# Minibinder recognition of a TrmB domain-containing protein

The target is a transcription regulator TrmB N-terminal domain-containing protein from Candidatus Marsarchaeota group 2. The sequence used may represent only one domain.

Target sequence: MGCLAGAPLDEAELLKRFFGLNQYEARVYIALLKKHMSLGEVSSAAKIPKPRVYDVVRSLESKGFVRNSGGELQAISPEVALPARRAALRAAFEEEDSRRLQAQMTLIDSLKVGGEHPLREPVILRGFEQVVALLYQVLPKSTQVLLTLNKALEARVYFRGAVKGAVGSGQQLEIMALIPLHVKLEREDLELMEALGAQVRLTAGVLLDTMVTDKDDVIIGLPDPSSTHSVPVVAVYVKDHAFASSLRETFKKVWSTASAIP

The binder is a helical minibinder of 79 residues.

Starting sequence: MSEEDREVLEEHRRATAELLDRILEENGIPEEIFERAKSSPGYARALIEYLGLNDPSALFAVPYVIFYRYLNRVLERNR

Predicted complex (target, then binder):
């Protein structure tokens, strides 16, 4: 099919801008698309300096644009060369970006003067009253709460009214919960979540009971290894930016793949 | 720190480590990666994401390693 737009639309410029060729490489490739030629013919056909021919051809070979068989050069079809080059450029960027991430993590760790943020003492919460008191302190100040709920749902009868009271009426609080698939939700749990405007999704695997707020509050419940118990609720409260950020970021990634409840 | 408080923190550390072991085993993550993650959580996160996980909830291993390390620091400081 002949192209009716006979004037060049800067094919060399597209190769340069989007496929990582320099000007000489683009000229050589375009010339080779018109006819096969020997190395000796390239300089005049592509209008590049003779001393540059060898290096330019080698570069085009490594980029997947040219085949060199004993000095006879052939252009690789654009239908093959361009998609392969796109994929190679993408892979190289992703590989380099992975190294940047590693360097970023190293620099963040090494550039903290005095080691790390001061080590904050944990607050140990024993019993439902202490957990509820903490919720009354932190939830009214929060705009987002992210929950991973496992064994904590077994204590739901003790928390139902307290959570509603701690959130209060008229407060704008985004509540999101990830619940393992094996945990059974009762009708009363669903009604409370709906009343609070909470979003719930189900995920595979086993999770710790956690709460994290947008104010870096973190509560971690103790997994109960016993199958029978009067529930001694024990939890650890920490306010820590690095920990809270990691929980929020992880929660969001898992949330995107989690299933909504019916 | 009281003895009762120390026992709670030791219990949380133990439970967190057991969950981490389950996550690593169920996802085929080599033990040496887990041990390095306990000393440098940035490595754990990058390696877990690079290895590709069969279960997206396994990404929670990253914050759980951070919590495990935090508990170690608190317990060592308050020996």
């Amino acid at each position: 099919m002949g192209c009716l737009a006979g004037a060049p639309l800067d094919e060399a410029e597209l190769l340069k801008r989007f496929f990582g060729l320099n000007q000489y490489e683009a000229r050589v490739y375009i010339a080779l698309l018109k006819k096969h030629m020997s190395l000796g013919e390239v300089s005049s056909a592509a209008k590049i300096p003779k001393p540059r021919v060898y290096d330019v051809v080698r570069s085009l070979e490594s980029k997947g644009f040219v085949r060199n068989s004993g000095g006879e050069l052939q252009a690789i079809s654009p239908e093959v060369a361009l998609p392969a080059r796109r994929a190679a450029l993408r892979a190289a960027f992703e590989e380099e970006d992975s190294r940047r991430l590693q360097a970023q993590m190293t620099l963040i760790d090494s550039l903290k003067v005095g080691g790390e943020h001061p080590l904050r003492e944990p607050v140990i919460l024993r019993g439902f009253e202490q957990v509820v008191a903490l919720l009354y302190q932190v939830l009214p100040k929060s705009t987002q709460v992210l929950l991973t709920l496992n064994k904590a749902l077994e204590a739901r009868v003790y928390f139902r009214g307290a959570v509603k009271g701690a959130v209060g009426s008229g407060q704008q609080l985004e509540i999101m919960a990830l619940i393992p698939l094996h945990v059974k939700l009762e009708r009363e749990d669903l009604e409370l979540m709906e009343a609070l405007g909470a979003q719930v999704r189900l995920t595979a695997g086993v999770l710790l009971d956690t709460m994290v707020t947008d104010k870096d509050d973190v509560i971690i419940g103790l997994p109960d290894p016993s199958s029978t118990h009067s529930v001694p609720v024990v939890a650890v409260y920490v306010k820590d930016h690095a920990f809270a950020s990691s929980l929020r970021e992880t929660f969001k990634k898992v949330w995107s793949t989690a299933s909504a409840i019916p | 720190m009281s003895e009762e408080d120390r026992e709670v923190l030791e219990e949380h550390r133990r439970a967190t480590a057991e969950l981490l072991d389950r996550i690593l085993e169920e996802n085929g993550i080599p033990e040496e990666i887990f041990e390095r993650a306990k000393s440098s959580p940035g490595y754990a996160r990058a390696l877990i994401e690079y290895l590709g996980l069969n279960d997206p909830s396994a990404l929670f291993a990253v914050p759980y390693v951070i919590f495990y390390r935090y508990l170690n620091r608190v317990l060592e400081r308050n020996r």

The site on the target combines a helix carrying F243, L247, T250 and V254, strands bearing I124, I220 and V236, and loops around P122, L207 and L222. It is largely nonpolar, with charged residues such as R126, E249 and K253. The binder meets it mainly through helices 1 and 4. Throughout, mutations are in the binder, and residues numbered above 79 belong to the target.

All structures here are computer models, and every binding effect is predicted from them rather than measured. Each step is compared with the running best, initially the starting design.

## Step 1: H12F

With H12F, predicted binding improves. The histidine on helix 1 lies against the target's G221, L222 and V236. Phenylalanine keeps these contacts and also reaches I220, V234 and A235, while the binder's V8 loses V234. A larger, nonpolar ring probably suits this hydrophobic patch better than a polar imidazole. The variant becomes the running best.

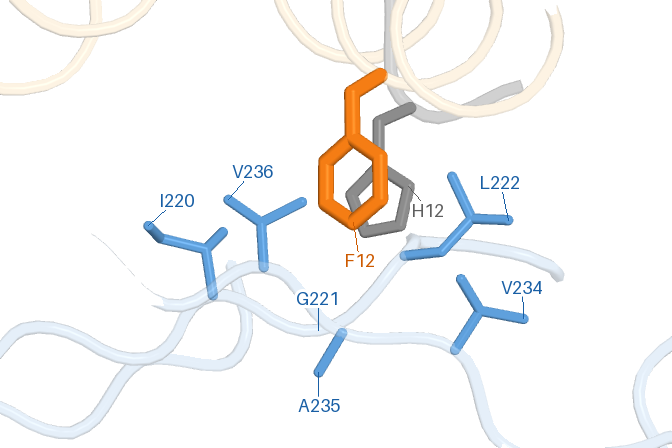
H12F beside target residues I220 to L222 and V234 to V236, with the old side chain gray, the new one orange and the target's residues blue. Throughout, dashed lines are the polar contacts of just the one model drawn; a bond that most other predictions lack is treated as absent in the text.

## Step 2: E4F + Y50L + F60Y + F67I

E4F + Y50L + F60Y + F67I merits a look because it is predicted to impair binding severely. F60, on helix 4, occupies a pocket lined by the target's T148, L178, L207, L247, T250, F251 and V254. Tyrosine keeps only V254 and lies against A204 and G205 instead, perhaps because its hydroxyl is hard to bury.

F4 rests on R126, I67 adds L208 to its neighbours, and position 50 stays off the interface. Leaving the pocket is a plausible cause, though it is not isolated. The set is discarded.

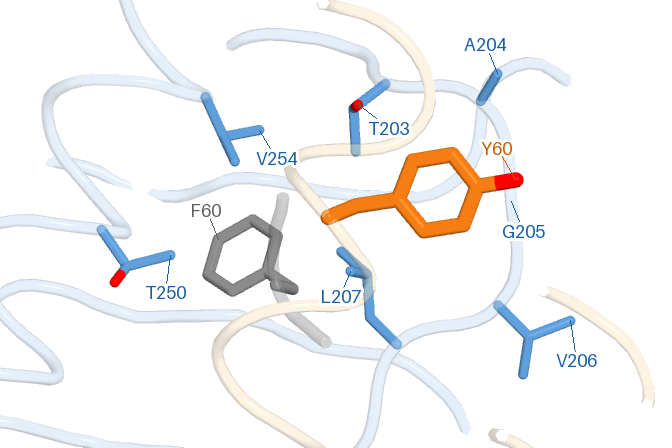
F60Y with target residues T203 to L207, T250 and V254.

## Step 3: V74T

Introducing V74T leaves predicted affinity about the same. Valine, late in helix 4, touches the target's L119 and P122, whereas threonine touches only P122. The two are similar in shape, and this position seems to tolerate a hydroxyl. The running best is unchanged.

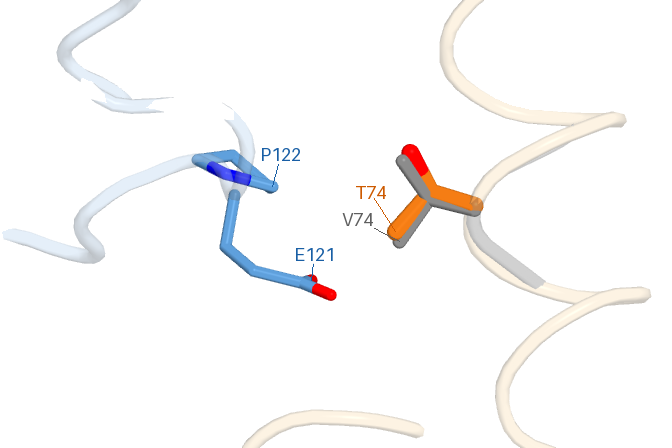
V74T near target residues E121 and P122, with the old binder laid onto the new pose.

## Step 4: D55T + F60I + F67I + R73Y

In the model, D55T + F60I + F67I + R73Y appears to weaken binding greatly. The binder shifts, and I60 reaches only G205 and V254, suggesting that a short, branched side chain cannot fill the phenylalanine's pocket. T55 loses the aspartate's contact with A204, and the binder's S57 loses its hydrogen bond to that residue's backbone.

I67 keeps I220 and F243 and adds L247, while Y73 lies on L119 as arginine did. None of these mutations is kept.

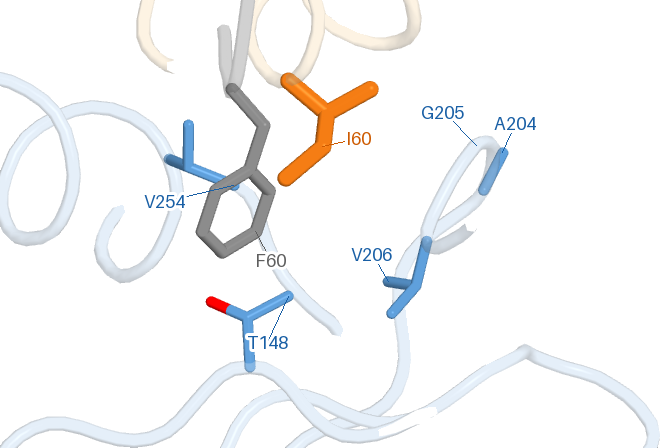
F60I with target residues T148, A204 to V206 and V254, the old binder laid onto the new pose.

## Step 5: L19H + D55Y + S57A + R69E

After L19H + D55Y + S57A + R69E, the binder is expected to bind much more loosely. L19, on helix 1, nestles against the target's V206 and L208, but the more polar histidine only grazes V206 and P223. Y55 loses contact with A204, and A57 lacks the hydroxyl that bonded to its backbone. Position 69 gives up a marginal contact with V113. A weaker hold on the target's 204–208 loop may explain the result, and the set is dropped.

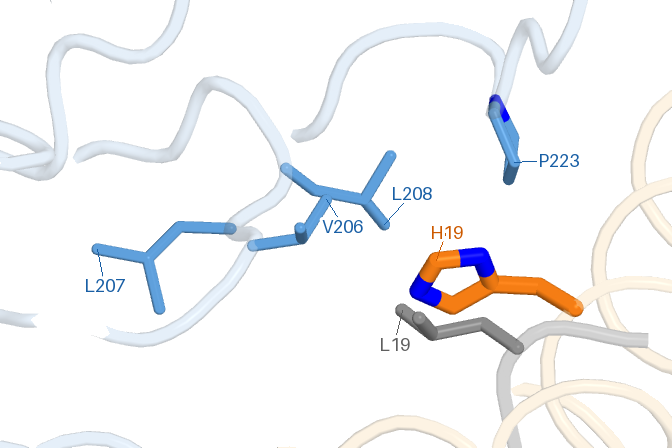
L19H with target residues V206 to L208 and P223.

## Step 6: V8I

As for V8I, predicted binding is essentially unaffected. Valine on helix 1 touches the target's I124, and the longer isoleucine also reaches V234. The added contact brings no clear benefit, so the running best keeps valine.

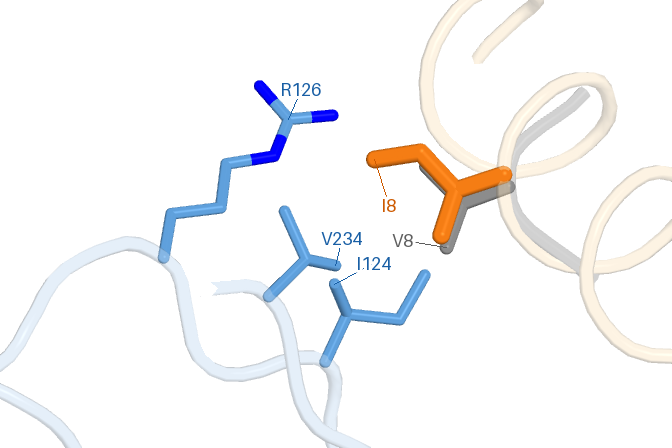
V8I with target residues I124, R126 and V234.

## Step 7: E18R + Y70I + N72V + V74T

E18R + Y70I + N72V + V74T merits a look because it is predicted to improve binding. Y70, on helix 4, lies against the target's L119, P122 and V238 and hydrogen-bonds to the backbone of R120. Isoleucine trades all of this for D240 and F243. T74 keeps P122 but loses L119, and positions 18 and 72 have no stable contact before or after.

The binder settles into a different pose, with its L19 and I23 against L207 and its P56 against A204, while a few other helix 1 contacts lapse. This reseating may underlie the gain. V74T was neutral alone, but no single mutation can be credited. All four enter the running best.

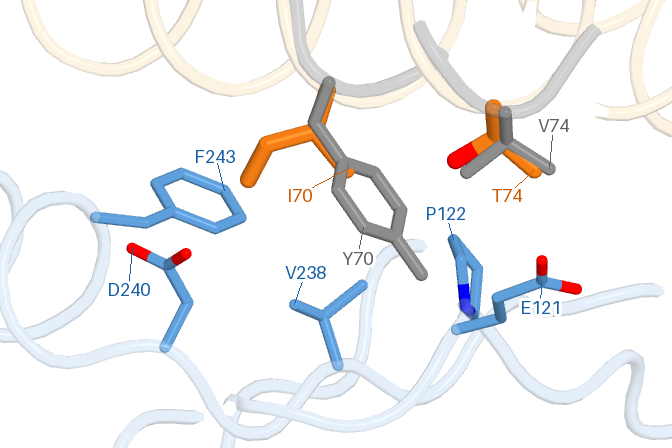
Y70I and V74T with target residues E121, P122, V238, D240 and F243, the old binder laid onto the new pose.

## Step 8: Y43L

Introducing Y43L lowers predicted affinity. Neither residue at this helix 3 position has a lasting contact with the target, yet the pose moves. The new contacts with L207 and A204 made by L19, I23 and P56 disappear, although others form with V206 and the A204 backbone. The effect is presumably indirect, perhaps through the binder's own packing. Tyrosine stays.

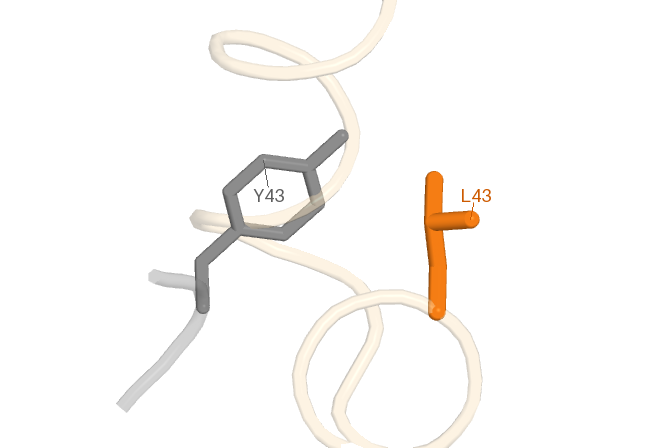
Y43L, with the old binder laid onto the new pose and no target residue close enough to be drawn.

## Step 9: D5E + T16Q + E32R + R36E

D5E + T16Q + E32R + R36E appears to impair predicted binding severely. The variant cannot be placed reliably on the target, so its contacts are unknown. In the running best, D5 rests on I124 and forms a salt bridge with R126, T16 brushes P223, and E32 and R36 sit off the interface on helix 2. Longer side chains on helix 1 might disturb the fit, but the cause is unresolved. The set is discarded.

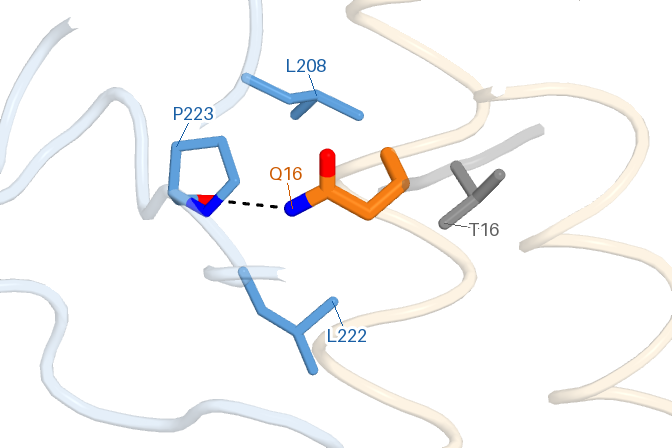
T16Q with target residues L208, L222 and P223.

## Step 10: S40H + Y50H + F60L + R77L

After S40H + Y50H + F60L + R77L, the model suggests looser binding. The pose shifts, and L60 merely skims V206 and T250 where phenylalanine filled the pocket. Leucine is hydrophobic too, so size and shape probably matter here. L77 loses a faint contact with E121, and positions 40 and 50 remain off the interface. The running best stands.

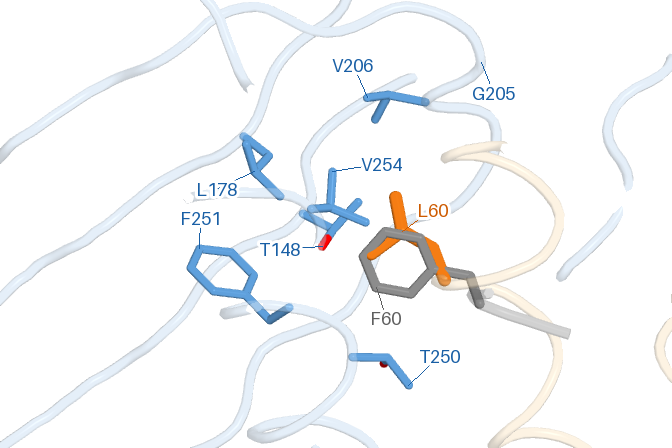
F60L with target residues T148, L178, G205, V206, T250, F251 and V254.

## Step 11: F12H + R18E + L59A + T74V

With F12H + R18E + L59A + T74V, predicted binding suffers. H12 retains only L222 and V236 from the ring's broad patch, consistent with step 1. A59 loses leucine's contact with K253 and only just reaches T250 and V254. V74 touches P122 as threonine did, and position 18 still has no partner. The binder's L19 and I23 also leave L207. Reduced nonpolar packing is a reasonable explanation, and the mutations are not kept.

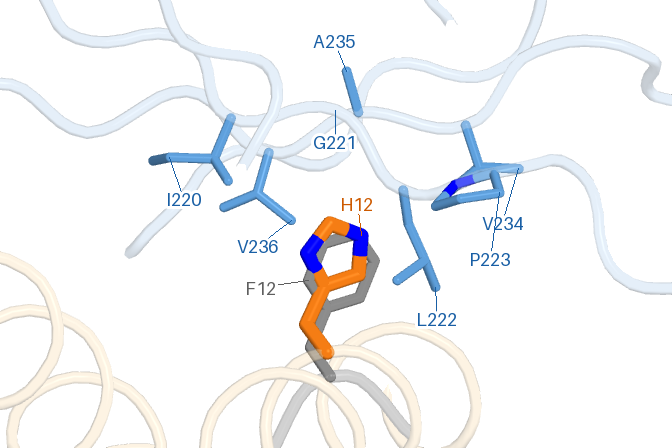
F12H with target residues I220 to P223 and V234 to V236.

## Step 12: F12D

F12D merits a look because it is predicted to impair binding severely. Phenylalanine covers the target's G221 to P223 and V234 to V236, whereas the aspartate variant finds no dependable binding mode. A small, charged side chain would leave this patch unfilled and be costly to remove from water. Phenylalanine is retained.

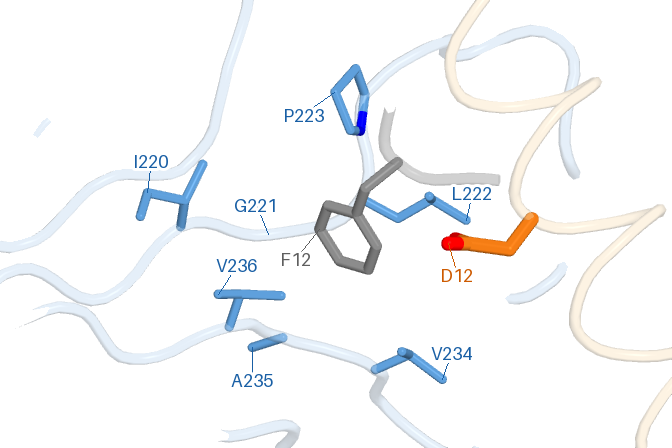
F12D with target residues I220 to P223 and V234 to V236, the variant laid onto the earlier design's pose.

## Step 13: R18N

Introducing R18N sharply lowers predicted affinity. Neither side chain at this helix 1 position touches the target consistently, so direct contacts do not explain the result. The pose shifts, with L19 and I23 leaving L207 and P56 leaving A204, despite some gains elsewhere. Asparagine's low helix propensity could contribute. Arginine stays.

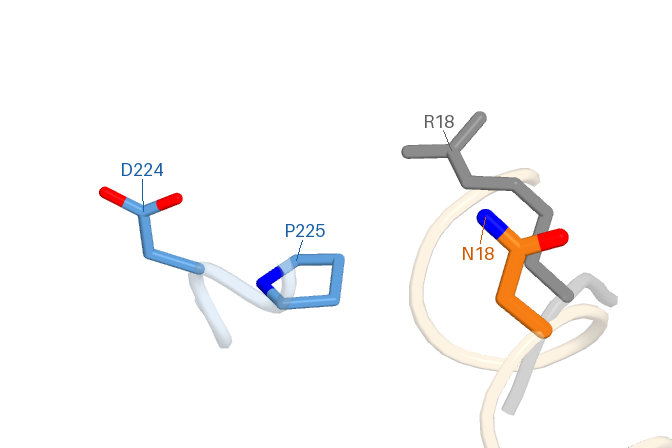
R18N with target residues D224 and P225.

## Step 14: S40A + E49L + S57A + R77M

In the model, S40A + E49L + S57A + R77M appears to weaken binding greatly. S57 lightly touches the target's G205 and L207, and alanine keeps only the first. L49 gains a contact with E95, M77 exchanges a faint contact with E121 for packing against L119, and position 40 stays clear. These modest changes do not account for so large a loss. The set is dropped.

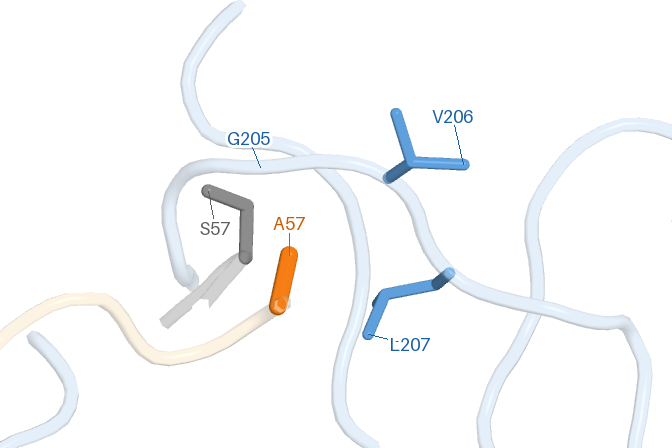
S57A with target residues G205 to L207.

## Step 15: R45V + L47Y + E49S + F67Q

After R45V + L47Y + E49S + F67Q, the binder is expected to bind far more loosely. No trustworthy complex emerges. Valine cannot make the salt bridge between R45 on helix 3 and the target's E249, and glutamine puts a polar amide where F67 meets I220, V236 and F243. Either could matter, as could changes to the fold from positions 47 and 49, which had no stable target contact. The running best is unchanged.

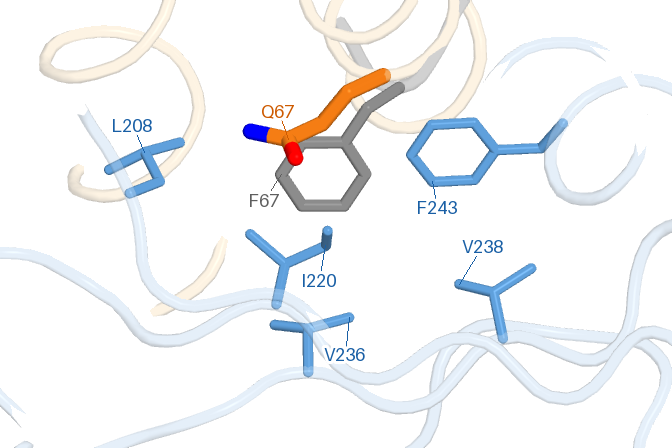
F67Q with target residues L208, I220, V236, V238 and F243.

## Step 16: E11M + Y43F + Y50K + P63S

With E11M + Y43F + Y50K + P63S, predicted binding suffers badly. P63, on helix 4, fits against the target's F243, S246, L247 and T250, whereas serine offers only a hydrogen bond to T250. M11 loses glutamate's contact with L222 and just grazes P223. Positions 43 and 50 stay off the interface. The pose shifts, and the binder's F12 loses part of its patch. One hydrogen bond seems a poor exchange for this packing, and the set is discarded.

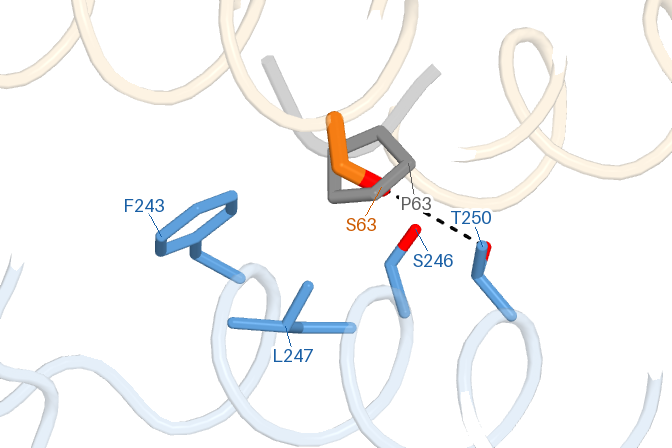
P63S with target residues F243, S246, L247 and T250.

## The resulting design

The best design overall comes from step 7 and carries H12F + E18R + Y70I + N72V + V74T. Its predicted binding is far better than that of the start, and its interface is modelled with confidence.

Final sequence: MSEEDREVLEEFRRATARLLDRILEENGIPEEIFERAKSSPGYARALIEYLGLNDPSALFAVPYVIFYRILVRTLERNR

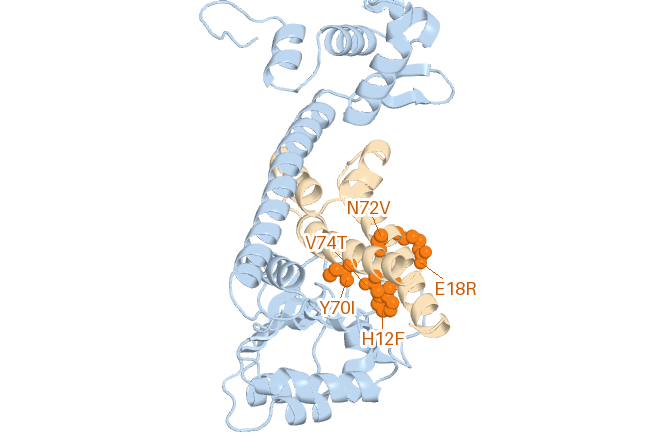
The whole final complex, with the target pale blue, the binder pale orange and the side chains that differ from the start as orange spheres.

## What the target wants

The predictions favor a broad nonpolar interface built around two binder phenylalanines. F12 covers the target's 221–223 and 234–236 segments, and single mutations show it outperforming both histidine and aspartate. F60 fills the pocket around T148, L247 and F251. Tyrosine, isoleucine and leucine all miss most of that pocket, although each was tried only alongside other mutations.

Around these anchors, the models favor hydrophobic side chains: L19 and I23 at the target's L207, and P63, I66, F67 and I70 around F243. Salt bridges from the binder's D5 to R126 and R45 to E249 accompany this packing, though neither was tested alone. Position 8 accepts valine or isoleucine, and position 74 valine or threonine.

The predictions argue against polar replacements at binder positions 12, 19, 63 and 67, and against smaller side chains at 60. They also favor keeping R18 and Y43: neither has a stable target contact, yet R18N and Y43L each shift the pose and weaken predicted binding.